# Tuning a nanobody against acylphosphatase, one mutation at a time

The target is acylphosphatase from Synechococcales.

Target sequence: MAKRLERDGQPNRSLRIPAERWRFRIRGLVQGVGYRAGCCRRAQELGLAGWVRNCSDGSVEVQAEGDEQRLTELRVWCEGGPPGARVDSVDGSRVATTGADWFEIRPNHFQGGALTR

Starting nanobody, numbered sequentially along the chain: QVQLVESGGGLVQPGGSLRLSCAASGFTFSDHPMNWVRQPPGKGLEWVSGIGMKGKRKTYADSVEGRFTIIRDNDKKMVYLQMTSLKTEDTAVYYCAKDVVILYYEDGTEIIVTSEGQGTQVTVSS

All structures here are computed models of the nanobody with its target, and all binding outcomes are predictions rather than measurements.

## Mutant 1: L103I

Leu103, in the nanobody's long CDR3 loop, only grazes the target's Ala37 and Ile105. Changing it to isoleucine leaves predicted affinity about the same, so the starting design remains the running best. Ile103 makes no consistent contact, and there was probably little packing to lose.

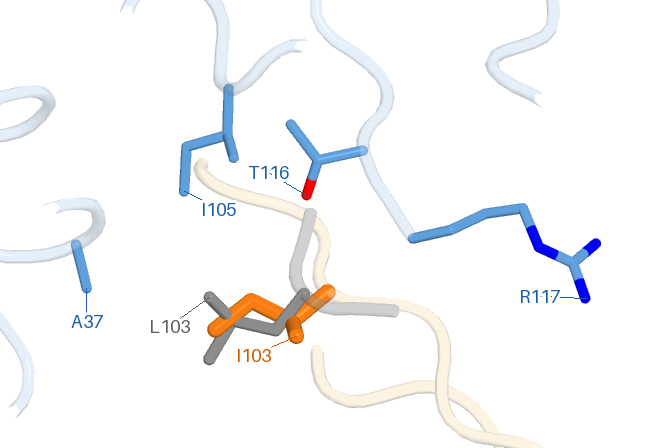
L103I with target Ala37 and Ile105, showing the old side chain in gray, the new one in orange and target residues in blue. The close-ups each come from a single predicted structure, whose polar contacts are dashed; some don't hold up in repeat predictions, and the text doesn't count them.

## Mutant 2: R57K

In CDR2, Arg57 rests against target Asp101 and Trp102, and its backbone hydrogen-bonds to Asp101. The lysine mutant is an equally good predicted binder and is not adopted. Lys57 retains the hydrogen bond and the Trp102 contact, suggesting that another long, positive side chain can fill this role.

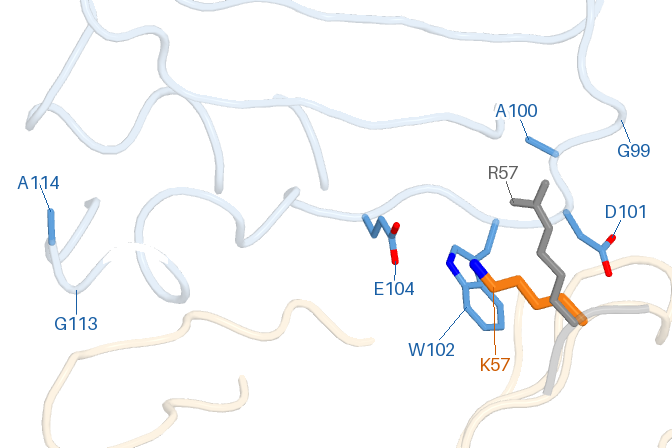
R57K with target Asp101, Trp102 and Glu104.

## Mutant 3: R57Y

The same arginine, beside target Asp101 and Trp102, now becomes tyrosine. This is predicted to weaken binding greatly, and Arg57 stays. The model cannot place the mutant reliably on the target. A rigid, neutral ring may be a poor substitute for a flexible, positive chain on this acidic patch.

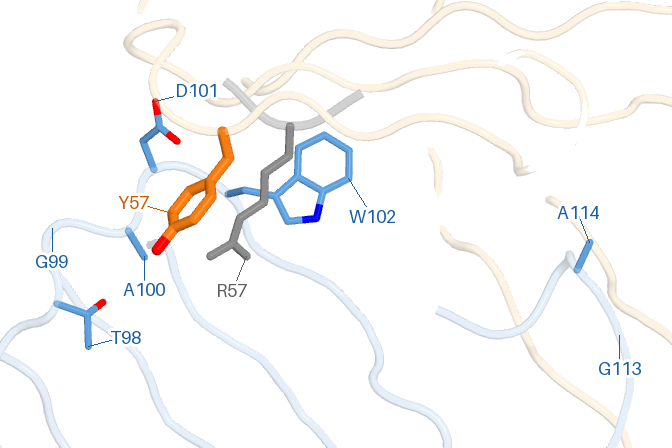
R57Y with target Asp101 and Trp102.

## Mutant 4: V100I

Val100 in CDR3 hydrogen-bonds through its backbone to Gln44, on a target helix. With isoleucine, predicted binding is essentially unchanged, and the running best stands. The hydrogen bond survives, and the added methyl group seems to find nothing on the target to touch.

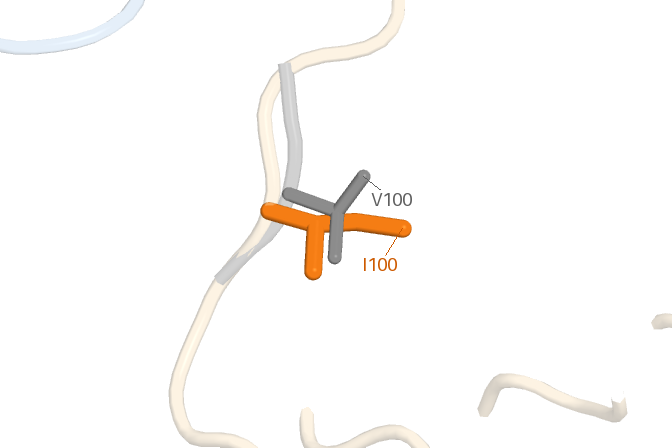
V100I, with no target residue near enough to be drawn.

## Mutant 5: V101L

Next along the loop, Val101 sits against target Cys40. Leucine here makes no real difference to predicted affinity, so valine is retained. Leu101 reaches target Ala37 and Ile105 as well as Cys40, a reminder that wider hydrophobic contact does not always yield a better prediction.

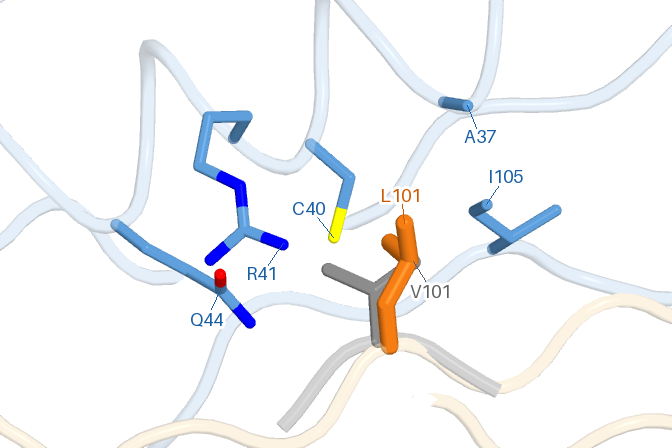
V101L with target Ala37, Cys40 and Ile105.

## Mutant 6: T114D

Thr114, near the end of CDR3, brushes target Arg41. The aspartate mutant is less likely to bind, by the model, and is set aside. A salt bridge with Arg41 might seem possible, but no dependable binding arrangement emerges. So faint an original contact does not explain the loss.

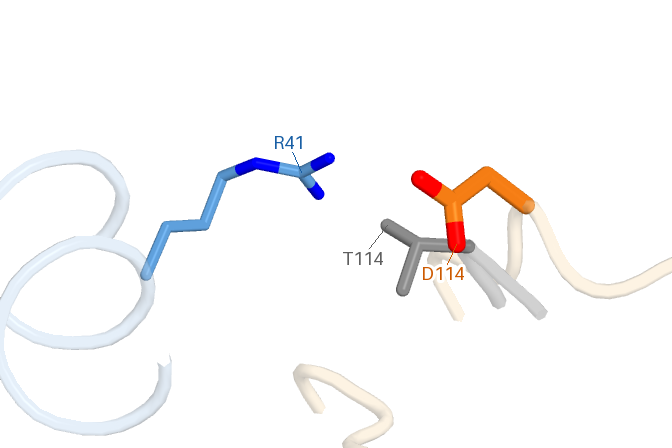
T114D with target Arg41.

## Mutant 7: H32T

His32 in CDR1 hydrogen-bonds to the backbone of target Gln44 and lies against Glu45. Predicted affinity decreases sharply with threonine, so histidine remains. The mutant's position on the target is uncertain. Threonine is probably too short to reach the helix backbone, and it lacks the ring's flat packing surface.

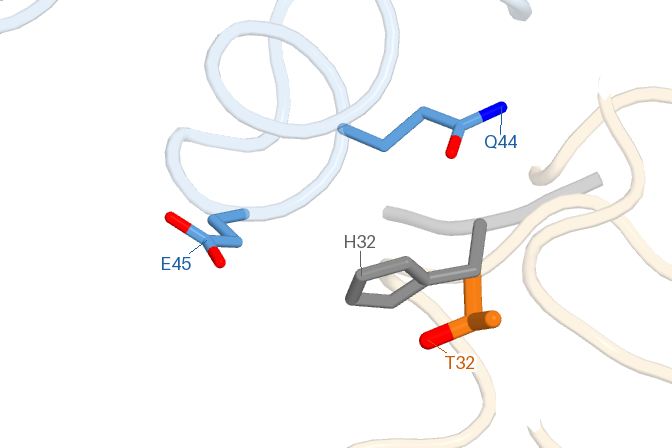
H32T with target Gln44 and Glu45.

## Mutant 8: D31W

Its CDR1 neighbor Asp31 forms a salt bridge with target Arg70. Substituting tryptophan gives a poorer predicted binder, which is dropped. The model settles on no clear complex, plausibly because a bulky, neutral ring cannot supply the charge that pairs with Arg70.

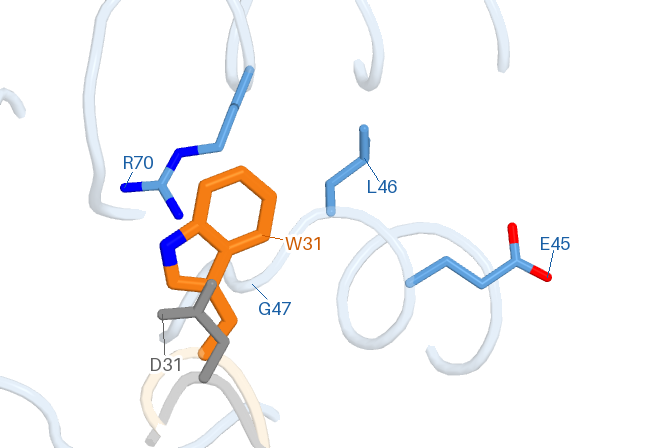
D31W with target Glu45 and Arg70.

## Mutant 9: V100L

Val100, with its backbone hydrogen bond to target Gln44, becomes leucine this time. The mutation is predicted to weaken binding and is not kept. There is no trustworthy complex to inspect. Valine and the tolerated isoleucine both branch at the beta carbon, so they may support an extended loop shape that leucine favors less.

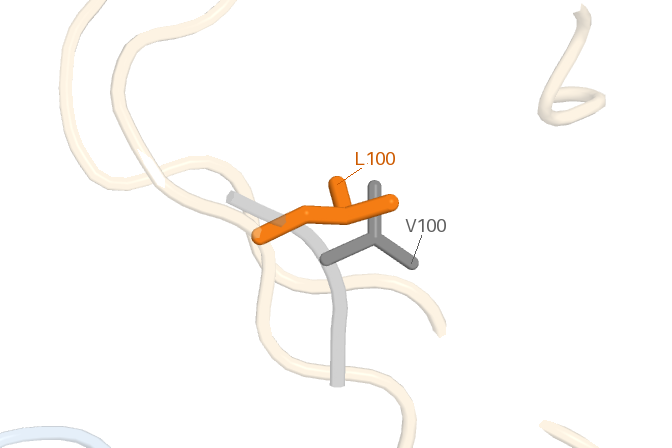
V100L, with no target residue within drawing range.

## Mutant 10: E110Y

Glu110 in CDR3 has no lasting contact with the target. Predicted affinity holds level when it becomes tyrosine, and the running best is unchanged. The nanobody shifts on the target, but Tyr110 finds no regular partner either, suggesting that this position lies outside the interface.

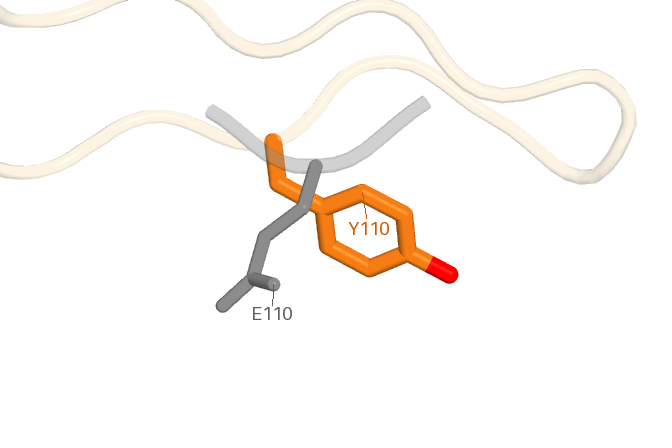
E110Y, with no target residue close enough to show.

## Mutant 11: Y104R

Tyr104 in CDR3 leans on Pro107, toward the target's C-terminus. Replacing it with arginine is predicted to strengthen binding, and this mutant becomes the running best. The nanobody repositions, and the backbone of Arg104 hydrogen-bonds to that of target Leu115. Because the bond involves no side chain, arginine may help indirectly by changing how the loop sits.

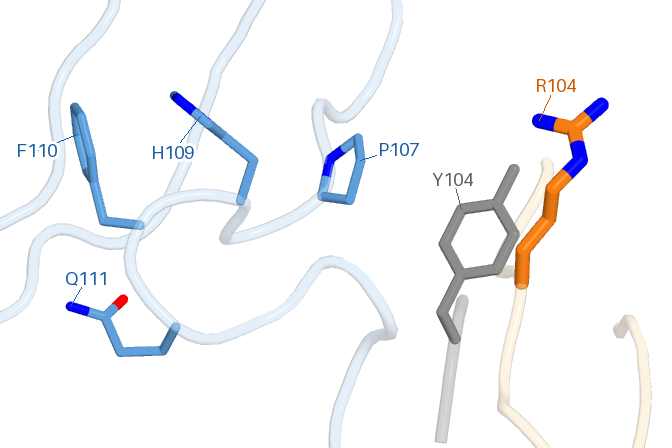
Y104R with target Pro107, His109 and Phe110.

## Mutant 12: Y105D

With Y104R in place, the adjacent Tyr105 lies against Leu115 and Arg117 in the target's tail. An aspartate here is about as likely to bind, by the model, and is not carried forward. Asp105 has no persistent target contact, which suggests that the tyrosine's packing contributes little.

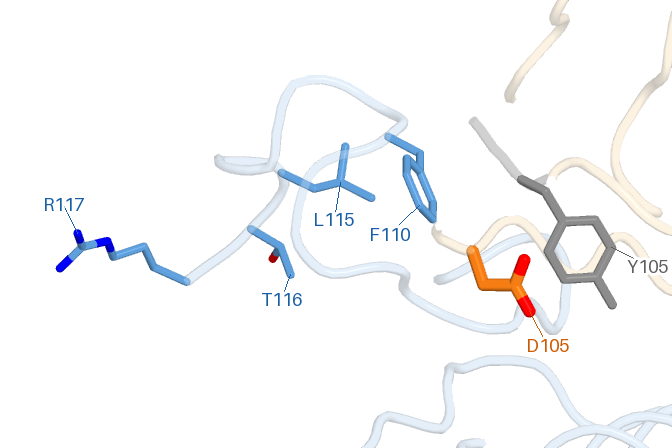
Y105D with target Leu115 and Arg117.

## Mutant 13: H32N

His32 still touches target Glu45 and bonds to the Gln44 backbone. Exchanging it for asparagine produces a far poorer predicted binder, and histidine stays. No convincing complex forms in the model. Asparagine and threonine can both hydrogen-bond, so histidine's reach and ring shape probably matter beyond polarity alone.

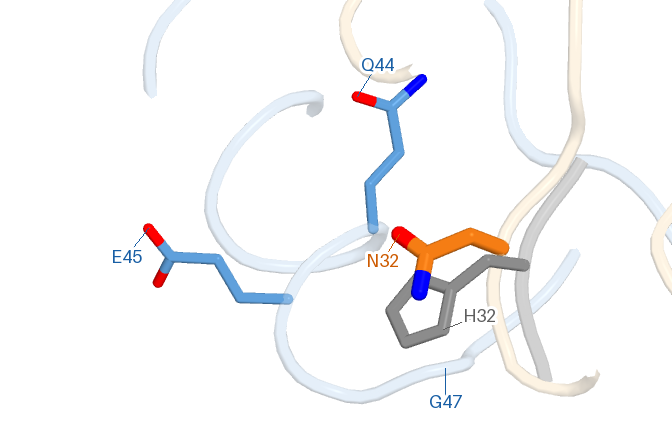
H32N with target Gln44, Glu45 and Gly47.

## Mutant 14: K54R

Lys54 in CDR2 lies against target Asp101 and hydrogen-bonds to it through its own backbone. With arginine, predicted affinity increases, and K54R joins Y104R in the running best. Arg54 keeps those contacts while adding a salt bridge to Asp101 and hydrogen bonds to the backbone of target Gly99 and Ala100. The charge is unchanged, so the gain likely comes from the broad guanidinium group, which can engage several acceptors at once.

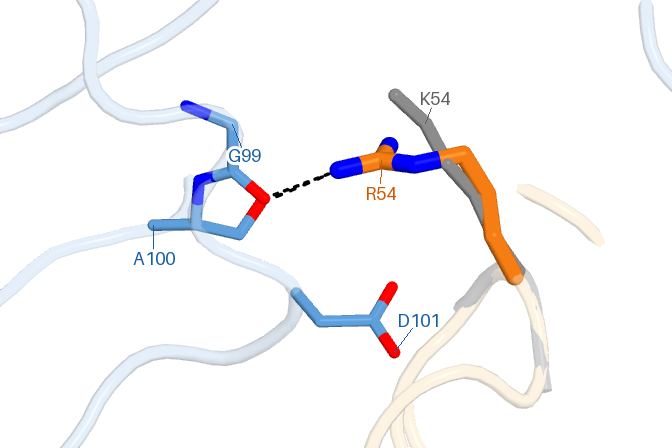
K54R with target Gly99, Ala100 and Asp101.

## Mutant 15: R57I

In the running best, Arg57 forms a salt bridge with target Glu104 alongside its contacts with Asp101 and Trp102. Isoleucine decreases predicted affinity and is discarded. Ile57 only skims Asp101, and the nanobody shifts: its Met53 meets target Gly47, while its residues 103 to 105 lose hold of target Leu115. Together with the lysine and tyrosine mutants, this points to a preference for length and positive charge.

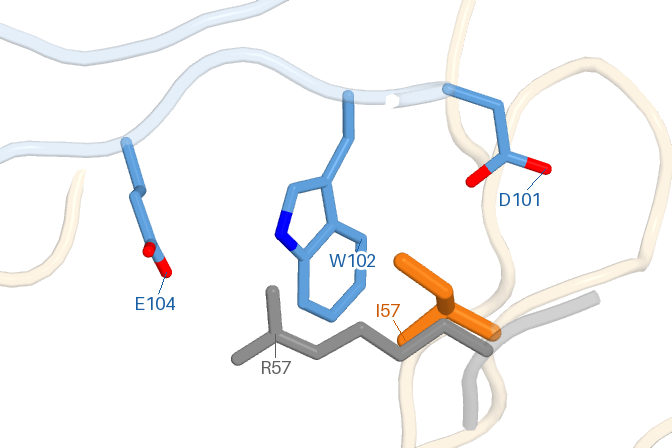
R57I with target Asp101, Trp102 and Glu104.

## Mutant 16: R54S

Arg54 engages the target loop from Gly99 to Asp101. Shortening it to serine makes the nanobody much less likely to bind, by the model, so arginine is kept. The mutant has no well-defined placement. Serine presumably lacks the reach and charge that both lysine and arginine bring to Asp101.

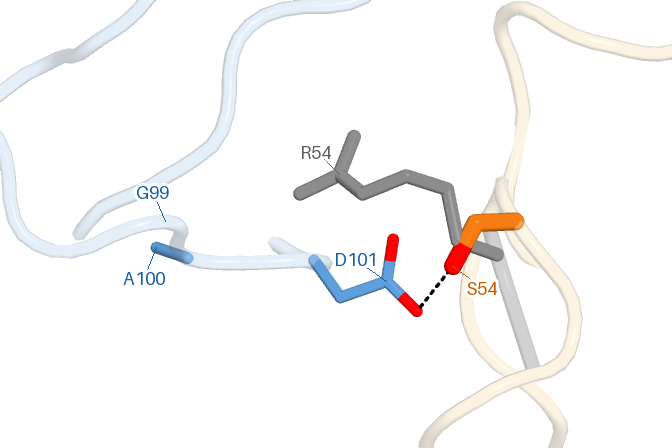
R54S with target Gly99, Ala100 and Asp101.

## Mutant 17: P33Q

Pro33 in CDR1 rests on target Trp102. Glutamine here is predicted to strengthen binding greatly, and it enters the running best. Gln33 still touches Trp102, but also reaches target Gln44 and hydrogen-bonds to the backbone of target Phe103. The longer, polar side chain probably helps by spanning the target's helix and loop.

Elsewhere, the nanobody's Met53 and Val101 gain packing against target Gly47 and Ala37, respectively, and its Lys56 bonds to the backbone of target Thr98. The predicted gain comes even though Arg54 loses its salt bridge to target Asp101 and the nanobody's Thr59 leaves target Trp102.

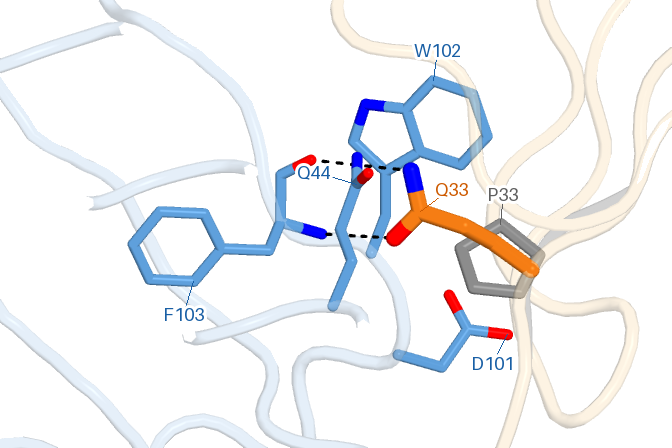
P33Q with target Gln44, Trp102 and Phe103.

## The final design

The overall best combines P33Q, K54R and Y104R. It is a far better predicted binder than the starting nanobody, and its interface is modeled with confidence.

Final sequence: QVQLVESGGGLVQPGGSLRLSCAASGFTFSDHQMNWVRQPPGKGLEWVSGIGMRGKRKTYADSVEGRFTIIRDNDKKMVYLQMTSLKTEDTAVYYCAKDVVILRYEDGTEIIVTSEGQGTQVTVSS

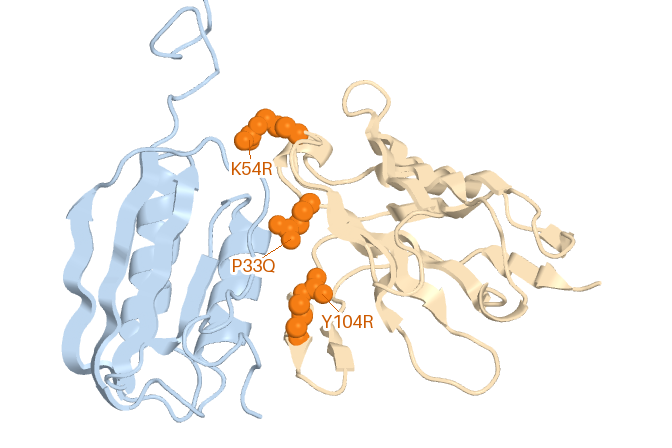
The final complex, with the target in pale blue, the nanobody in pale orange and the side chains changed by P33Q, K54R and Y104R as orange spheres.

## What this target wants from a binder

The predictions favor a nanobody that holds both the target helix around Gln44 and the target loop from Thr98 to Ile105. In CDR1, that means an acidic residue at 31 for target Arg70, histidine at 32 against the helix, and glutamine at 33 to reach the backbone of target Phe103.

In CDR2, the backbone of residues 53 to 57 hydrogen-bonds to target Asp101. Long, positive side chains suit this acidic region: arginine is preferred at 54, and either arginine or lysine serves at 57.

In CDR3, the models favor a beta-branched residue at 100 and accept valine or leucine at 101, against target Cys40. Arginine is preferred to tyrosine at 104, though its bond to target Leu115 is absent from the final complex and the reason remains uncertain. Positions 103, 105 and 110 tolerate the mutations tried.

The changes to avoid, by these predictions, are tryptophan at 31, smaller polar residues at 32, neutral replacements at 54 or 57, leucine at 100 and aspartate at 114.